Client: The target is D-3-phosphoglycerate dehydrogenase from Acetobacteraceae, and the site is a stretch of its loops and neighbouring helices.

The target sequence is: MATKTDILMIDPMPASFNEQLGSPFHLHQFTTLEALGPLSERIEGVTTGGGSGLPRAIMDALPNLKVISVNGVGYDRIDLDECRRRQIRLATAQGMLTEDVADMAMGLMLDTMRGITTSDRFVRAGRWGHETVPNSWTLKGRKLGIAGFGAIGKAVAKRAAAFDMTIAYFSSREQSDTPQYPFYPDLRVLAEWADVLVLCVSGGARSFHMIDREMLEALGPTGFLINVARGSVVDEAALLEALQTGAIRGAGLDVFEQEPRMDEAFWALDNVVLQAHRASSTLETRAAMGRLVFDNLAAFFQGKPLLTPVL

The starting minibinder, of 73 residues, is: SAVLDYLFERLAKAAKSPDPKLSLQALYQEADRAYSEGKLTKAEMGEFAKAHIPVVDELGLPDIDEDNPEANY

Co-folded model of the target and the binder:
């Protein structure tokens, strides 16, 4: 008689993902190391989140652990060296976020340039009929610079083309699958050209404060900055100063350097749109990620390749 | 600081690991999280980033600063 594989969930996961596979797993919610008891010897797989990871104390308590499936894209809180030493496989939910992040980039661009959030607040404050909302800025014909031209950057380009924007990109190398868009090997030259600069770069050492005071000056007083990448891509103090002084016209931000903390001076600004790191937070994307978490587990225990391996 | 010193020690080890691309990516995620949590100053994070870049370049690794997690090859 085949027994179900025991899976430890560090973060809660809906049982429906297991049920949709025909319930091949026994799902156990982690509470404390003490509560594991005899279960610790039976756990062969773990689900977790990027923020929770898998602390070494828990990993060490699971001698038969073979696979970790992350409901997220981050793995910096998982000891990769120990995983290699123990031959523990690792999968993430990478590649699930592209369309919704590109949608958020367009939403921030529209909101920032057309003043949607500001005008909504204006109307709700009862000011309509008593004060005037300034005219906004059209998207058609504006020069869109895209920094980072992977899956998300290309999805932004596809959407922006429908708005009749003029599009160019920066990346570490020219992309052969998009010859219709000019390639700029120098971000400063792209920023000088652009009316709107959208940040889609990966988090990395090359992207740390890639947008500094000089780059904001290159974008200039009629420019807009949109960030759906990582907070650390932008020197946030430099950005705040640029918004306060009018060195750039506006910004739309989903990410921040020290989330959830930020300089409260941003809250007084009418030329910035602020989101709470929600670009991937749709019902559909979260369901697809959860499906992938369990599909990776199923593939592993069926002796098949992981769908989205890291290790 | 102690955090920065630890990251520099880890940088040398990551470059010599069996999978340097993965190890360097993971180490950068650790540094970025430490910075977001206030455990590194702006200057310290800048120093780490500056040290990380030439290690990637000397190894001839794929560009890790592009948003394309599926296209590693």
């Amino acid at each position: 008689m085949a027994t179900k594989t025991d899976i430890l969930m560090i973060d809660p996961m809906p049982a429906s993902f297991n049920e949709q596979l025909g319930s091949p797993f026994h799902l156990h919610q982690f509470t404390t190391l003490e509560a594991l008891g005899p279960l610790s010897e039976r756990i062969e797989g773990v689900t977790t989140g990027g923020g929770s990871g898998l602390p070494r104390a828990i990993m060490d308590a699971l001698p038969n652990l073979k696979v970790i499936s992350v409901n997220g894209v981050g793995y910096d809180r998982i000891d990769l060296d120990e995983c290699r030493r123990r031959q523990i496989r690792l999968a993430t939910a990478q590649g699930m976020l592209t369309e919704d992040v590109a949608d958020m980039a367009m939403g921030l661009m529209l909101d920032t340039m057309r003043g949607i959030t500001t005008s909504d607040r204006f109307v709700r404050a009862g000011r309509w009929g008593h004060e005037t909302v300034p005219n906004s800025w059209t998207l058609k014909g504006r020069k869109l610079g895209i920094a980072g031209f992977g899956a998300i950057g290309k999805a932004v380009a596809k959407r922006a083309a429908a708005f009749d924007m003029t599009i160019a990109y920066f990346s570490s190398r020219e992309q052969s699958d998009t010859p219709q868009y000019p390639f700029y090997p120098d971000l400063r030259v792209l920023a000088e050209w652009a009316d709107v600069l959208v940040l889609c770069v990966s988090g990395g050492a090359r992207s740390f404060h890639m947008i500094d005071r000089e780059m904001l000056e290159a974008l200039g007083p009629t420019g807009f900055l949109i960030n759906v990448a990582r907070g650390s891509v932008v020197d946030e103090a430099a950005l705040l100063e640029a918004l306060q002084t009018g060195a750039i016209r506006g910004a739309g931000l989903d990410v921040f350097e020290q989330e959830p903390r930020m300089d409260e001076a941003f809250w007084a600004l009418d030329n910035v749109v602020l989101q709470a790191h929600r670009a991937s937070s749709t019902l559909e994307t979260r369901a697809a990620m959860g499906r992938l978490v369990f599909d990776n587990l199923a593939a592993f225990f069926q002796g098949k390749p992981l769908l989205t391996p890291v290790l | 600081s102690a955090v920065l010193d630890y990251l520099f020690e880890r940088l040398a080890k990551a470059a010599k690991s069996p999978d340097p691309k993965l190890s360097l990516q993971a180490l950068y995620q650790e540094a970025d999280r430490a910075y977001s949590e206030g455990k590194l100053t702006k200057a310290e994070m800048g120093e780490f980033a500056k040290a990380h870049i030439p290690v990637v370049d000397e190894l001839g690794l794929p560009d890790i600063d592009e948003d394309n997690p599926e296209a590693n090859y």

Consultant: The binder meets that site with its second and third helices and its C-terminal loop. All structures and outcomes here are computed, and none has been measured. Each variant is made from, and compared with, the best design so far, called the reference.

Client: Will Gln29Met/His52Arg/Pro69Glu let the binder engage the target more strongly?

Consultant: No, about as strongly, by prediction. Met29 in helix 2 trades a hydrogen bond to the backbone of target Tyr75 for packing, and Arg52 in helix 3 rests on target Ala205 as histidine does. Loop position 69 shifts from grazing target Gln94 to lying against Ala151.

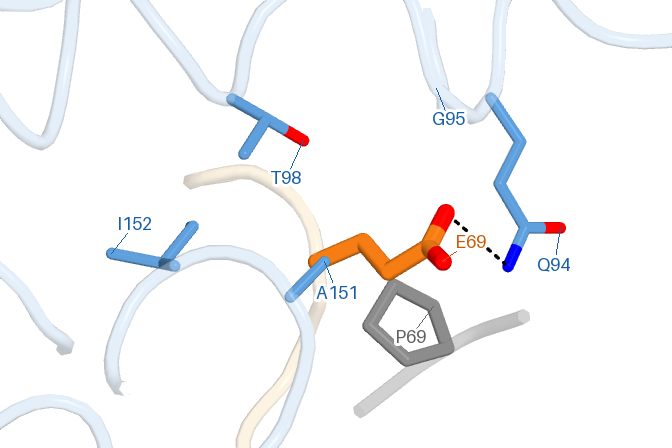
Pro69Glu near target Gln94 and Ala151, with the old binder overlaid on the new pose, the old side chain gray, the new orange and target residues blue. These views use one predicted model apiece and draw its polar contacts as dashes; the text counts only contacts that most of the models share.

Client: What is your verdict on Ile53Tyr: a help, a hindrance, or neither?

Consultant: A large predicted hindrance. Ile53 in helix 3 fits against target Ala205 and Arg206, whereas the tyrosine variant cannot be placed reliably. The ring may be too bulky there.

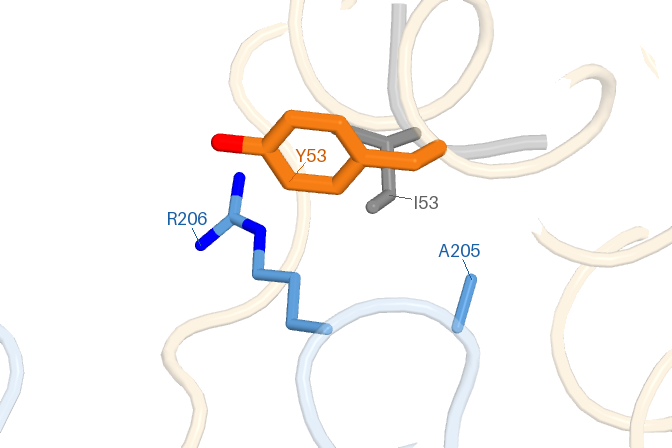
Ile53Tyr beside target Ala205 and Arg206.

Client: Is binding lower or higher after Tyr28Trp?

Consultant: Higher, as modelled. Tyr28 in helix 2 lies on target Gly203, Gly204 and Ala205, hydrogen bonding to the Gly204 backbone. Tryptophan gives up that bond and the Gly203 contact but reaches target Phe208, which suggests that broader aromatic packing is worth more here. This becomes the reference.

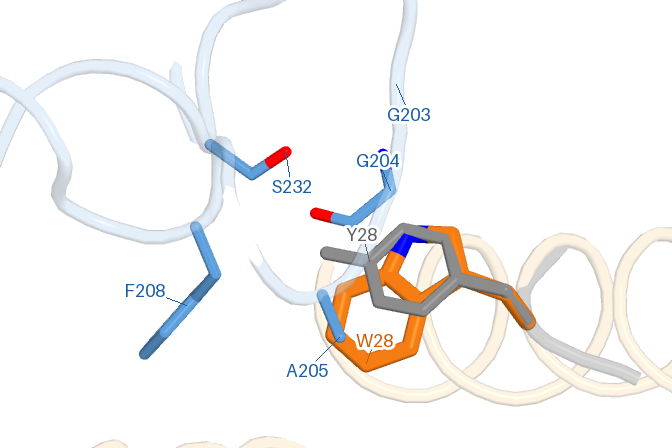
Tyr28Trp with target Gly204, Ala205 and Phe208.

Client: Will Gln29Met alone strengthen binding?

Consultant: No, predicted binding is about the same. Gln29 here hydrogen bonds to the backbones of target Tyr75 and Asp76, while methionine keeps only the packing against them. Filling that space may matter more than the polar bonds.

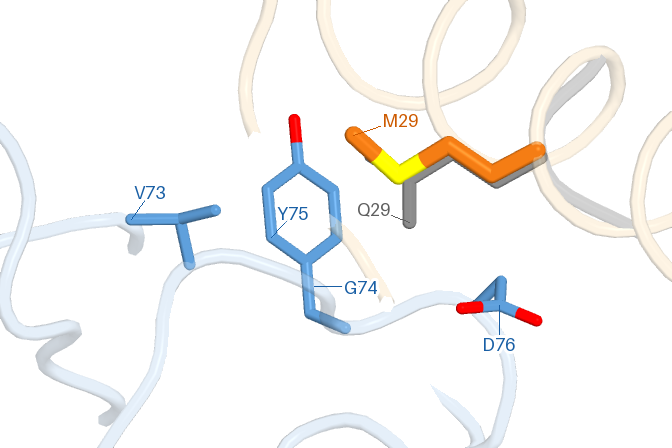
Gln29Met beside target Tyr75 and Asp76.

Client: Is Pro69Ala a help, a hindrance, or neither?

Consultant: Neither, really, in the predictions. Pro69 now sits against target Ile152, which the smaller alanine only brushes. Binder Asn72 also loses contacts with target Val201 and Ala229, so the loop seems to tolerate some loosening.

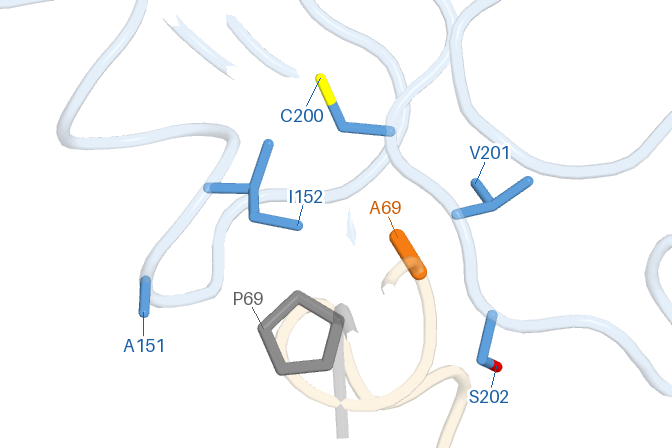
Pro69Ala near target Ile152, Cys200 and Ser202.

Client: Does Asp19Trp lower or raise binding?

Consultant: It lowers predicted binding sharply. Asp19, in a binder loop, forms a salt bridge with target Arg84, and with tryptophan no dependable complex emerges. Lost charge pairing, added bulk or both could be responsible.

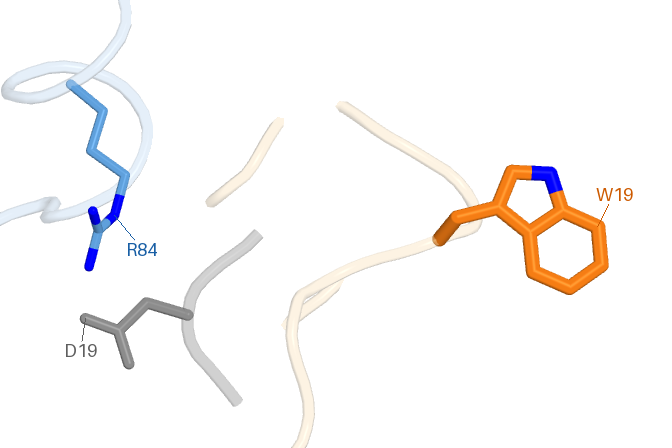
Asp19Trp beside target Arg84.

Client: Will Asp63Arg/Asp67Glu give a stronger hold?

Consultant: No, a far weaker one is expected, with no convincing bound arrangement. These loop aspartates pair with target Arg206 and Arg173, respectively. Arg63 could be repelled and the longer Glu67 could fit poorly, but their effects cannot be separated.

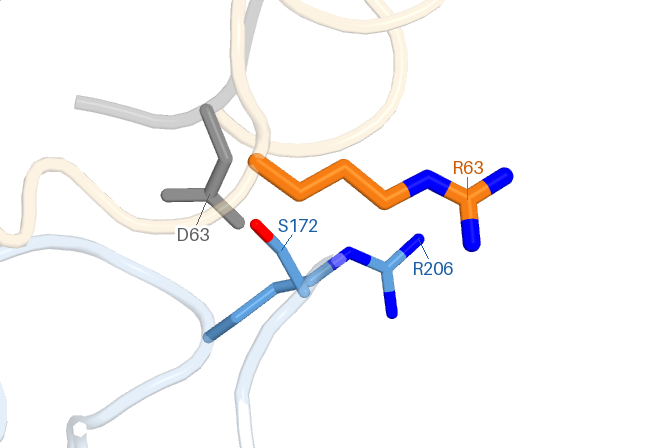
Asp63Arg near target Ser172 and Arg206.

Client: How do you judge Ala26Gln: help, hindrance, or neither?

Consultant: Neither, as computed. In helix 2, glutamine keeps alanine's packing against target Tyr75 and Leu80 and adds hydrogen bonds to the backbones of target Tyr75 and Ile78. These may merely repay the cost of taking the amide out of water.

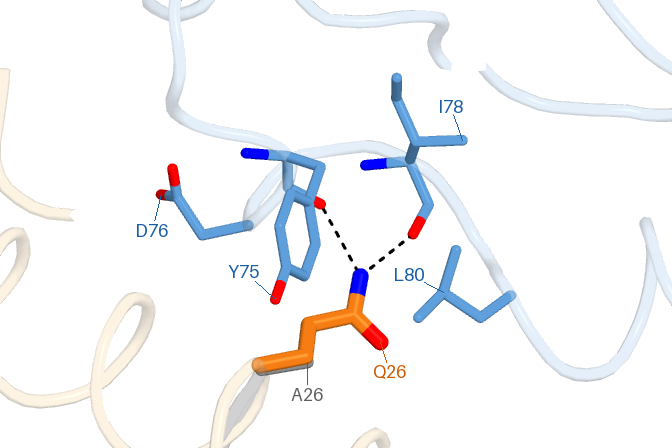
Ala26Gln with target Tyr75, Ile78 and Leu80.

Client: Is binding lower or higher after Trp28Tyr/Glu70Asp/Asn72Ser?

Consultant: Lower, by prediction. Tyr28 gives up target Phe208, the shorter Asp70 loses hydrogen bonding to target Thr98, and Ser72 drops asparagine's contacts with target Val201, Ala229 and Arg230. Binder Tyr73 loses contacts too. The earlier single replacement at position 28 suggests that removing tryptophan contributes.

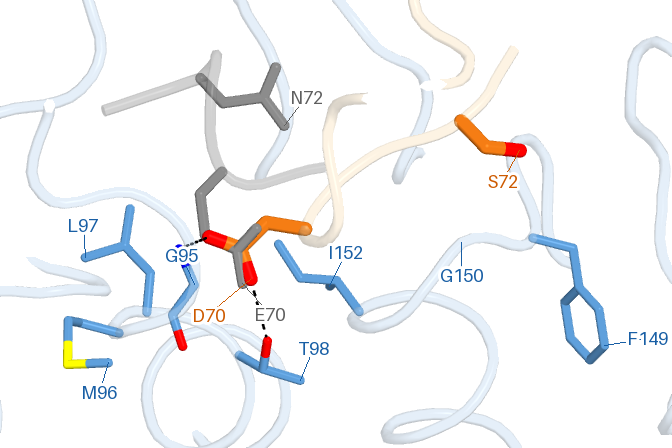
Glu70Asp/Asn72Ser near target Gly95, Leu97 and Thr98, with the old binder overlaid on the new pose.

Client: Will Glu30Arg/Glu66Leu/Glu70Ile make the binder engage more strongly?

Consultant: No, about as strongly in the model. Position 30 in helix 2 goes from resting on target Asp76 to hydrogen bonding with its backbone, and Leu66 adds target Phe170 to its Ser172 contact. Ile70 leaves target Gly95, Leu97 and Thr98 for Tyr75. Gains and losses may cancel.

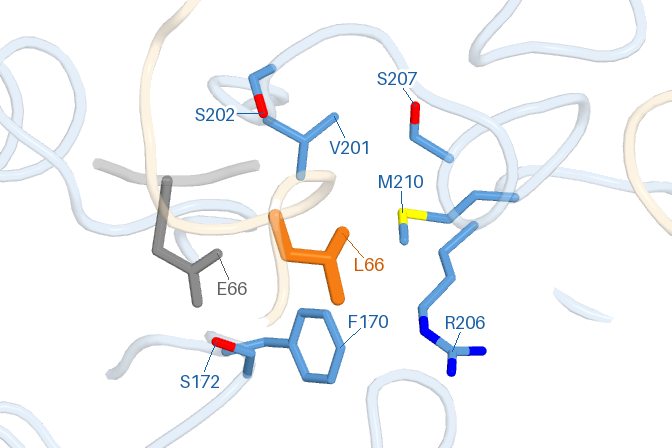
Glu66Leu near target Phe170 and Ser172, with the old binder overlaid on the new pose.

Client: Your verdict on Glu37Leu/Lys42Glu/Asp65Asn?

Consultant: Neither help nor hindrance is predicted. Glu37 in helix 2 and Lys42 in helix 3 form salt bridges with target Arg77 and Asp235, respectively. These vanish, Glu42 faces a like charge, and position 65 loses its backbone hydrogen bond to target Ser202. The contacts don't explain why this costs so little.

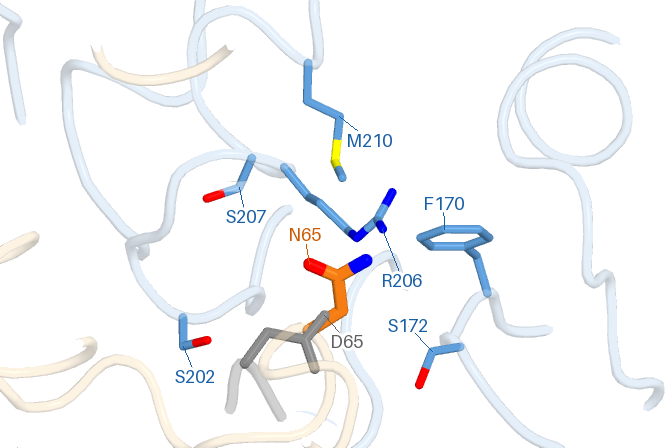
Asp65Asn near target Ser172, Ser202 and Arg206.

Client: Does binding fall or rise with Trp28Ala/Ala49Tyr?

Consultant: Predicted binding falls a long way. Ala28 only grazes target Gly204, while Tyr49 in helix 3 adds Gly204 to alanine's partners, target Ala205 and Phe208. Binder Gln29 also loses hydrogen bonds. Tyrosine thus touches tryptophan's former partners but apparently cannot stand in for it, though either replacement could do the damage.

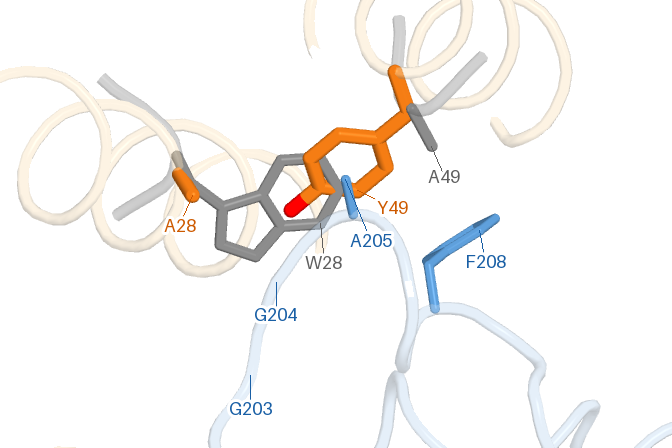
Trp28Ala/Ala49Tyr with target Gly204, Ala205 and Phe208.

Client: Will Asp32Ser/Asp57Glu/Asn72Leu tighten the interaction?

Consultant: No, it is predicted to weaken. In helix 2, Ser32 loses aspartate's salt bridge with target Arg230 and hydrogen bond to Ser232. Glu57 in helix 3 preserves the pairing with target Arg206, while Leu72 loses the hydrogen bond to target Val201 and packing against Ala229 and Arg230. Positions 32 and 72 are the likelier causes, though neither is changed alone.

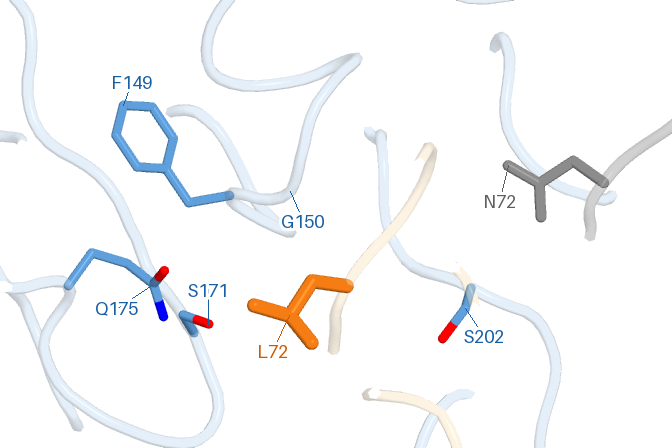
Asn72Leu with target Phe149, Gly150 and Ser202, the old binder overlaid on the new pose.

Client: Does Ser23Asp/Gln25Arg help, hinder, or do neither?

Consultant: It helps, according to the predictions. In helix 2, Ser23 has no lasting partner, whereas aspartate forms a salt bridge with target Arg84 despite nearby target Asp81, which binder Lys13 now pairs with. Arg25 loses glutamine's hydrogen bond to target Tyr75, and binder Glu70 lets go of target Thr98. The new charge pairs plausibly outweigh these losses, but the replacements share the credit. Both enter the reference.

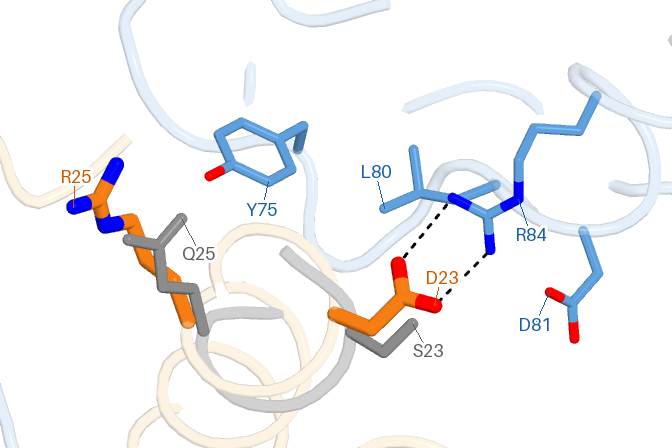
Ser23Asp/Gln25Arg with target Tyr75, Asp81 and Arg84.

Client: Is binding lower or higher after Ile64Leu?

Consultant: Neither; it is computed to be essentially the same. This loop position exchanges a backbone hydrogen bond to target Ser202 for packing against target Phe170, Ser172, Arg206 and Met210, apparently an even trade.

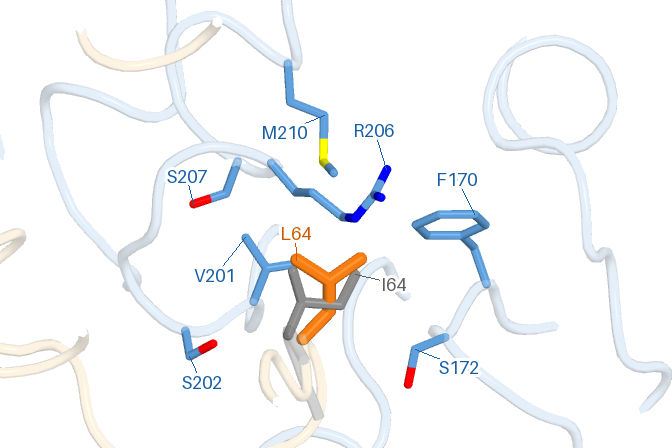
Ile64Leu among target Phe170, Ser202, Arg206 and Met210.

Client: Will Arg33Trp/Glu70Tyr let the binder hold on more strongly?

Consultant: No, far less strongly, as modelled. In helix 2, Arg33 forms a salt bridge with target Asp76 and hydrogen bonds to the backbone of target Gly50; tryptophan merely leans on target Gly51 and Arg77. Position 70 goes from skimming target Leu97 and Arg230 to packing against Gly74 and Arg230, and binder Gln29 loses hydrogen bonds. Losing Arg33 is a plausible cause, but Tyr70 cannot be excluded.

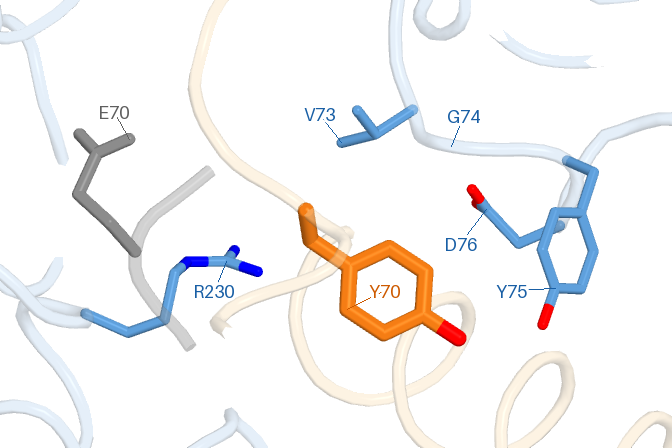
Glu70Tyr near target Gly74 and Arg230, with the old binder overlaid on the new pose.

Client: What is your verdict on Glu37Gln/Pro54Ala/Pro62Asp?

Consultant: A predicted help. Gln37 gives up the salt bridge with target Arg77, position 54 has no stable target contact either way, and loop position 62 gains only a glancing one with target Arg173. Contacts therefore don't explain the gain. Removing a proline might steady helix 3, but no replacement is isolated. All three are carried forward.

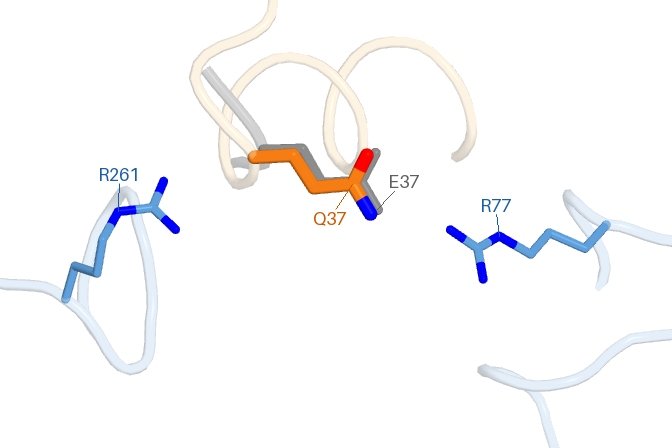
Glu37Gln near target Arg77 and Arg261.

Client: Which design is best overall?

Consultant: The one carrying Ser23Asp/Gln25Arg/Tyr28Trp/Glu37Gln/Pro54Ala/Pro62Asp. It is predicted to bind far better than the start, with a confidently modelled interface.

Its sequence is: SAVLDYLFERLAKAAKSPDPKLDLRALWQEADRAYSQGKLTKAEMGEFAKAHIAVVDELGLDDIDEDNPEANY

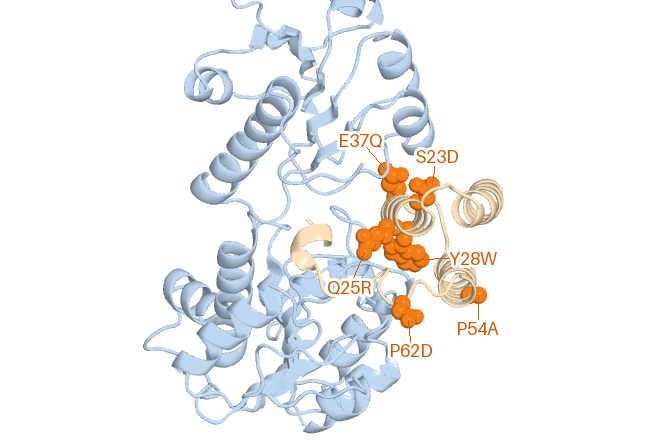
The final complex, with the target pale blue, the binder pale orange and side chains that differ from the start as orange spheres.

Client: So what does this target want from a binder?

Consultant: The predictions favor nonpolar cover over target Gly204, Ala205 and Phe208, with tryptophan at binder position 28 supported by compact Ala49 and Ile53.

Around that patch they favor complementary charges: binder Asp19 and Asp23 toward target Arg84, Asp32 toward target Arg230, an acid at 57 toward target Arg206, and Arg33 toward target Asp76. Except for Asp19, that evidence comes from contacts and combined replacements.

In the binder's C-terminal loop, the predictions favor keeping Asp63, Asp67 and Asn72, whose amide suits the target backbone, again judging from combined replacements. Binder Leu22, Tyr35 and Tyr73 supply further packing, though no variant tests them. Positions 26, 29, 64 and 69 accept the replacements tried, without predicted gain.

The predictions argue against tyrosine at 53, tryptophan at 19, shrinking Trp28, and combinations that remove Asp32 or Arg33 or reverse the charge at 63.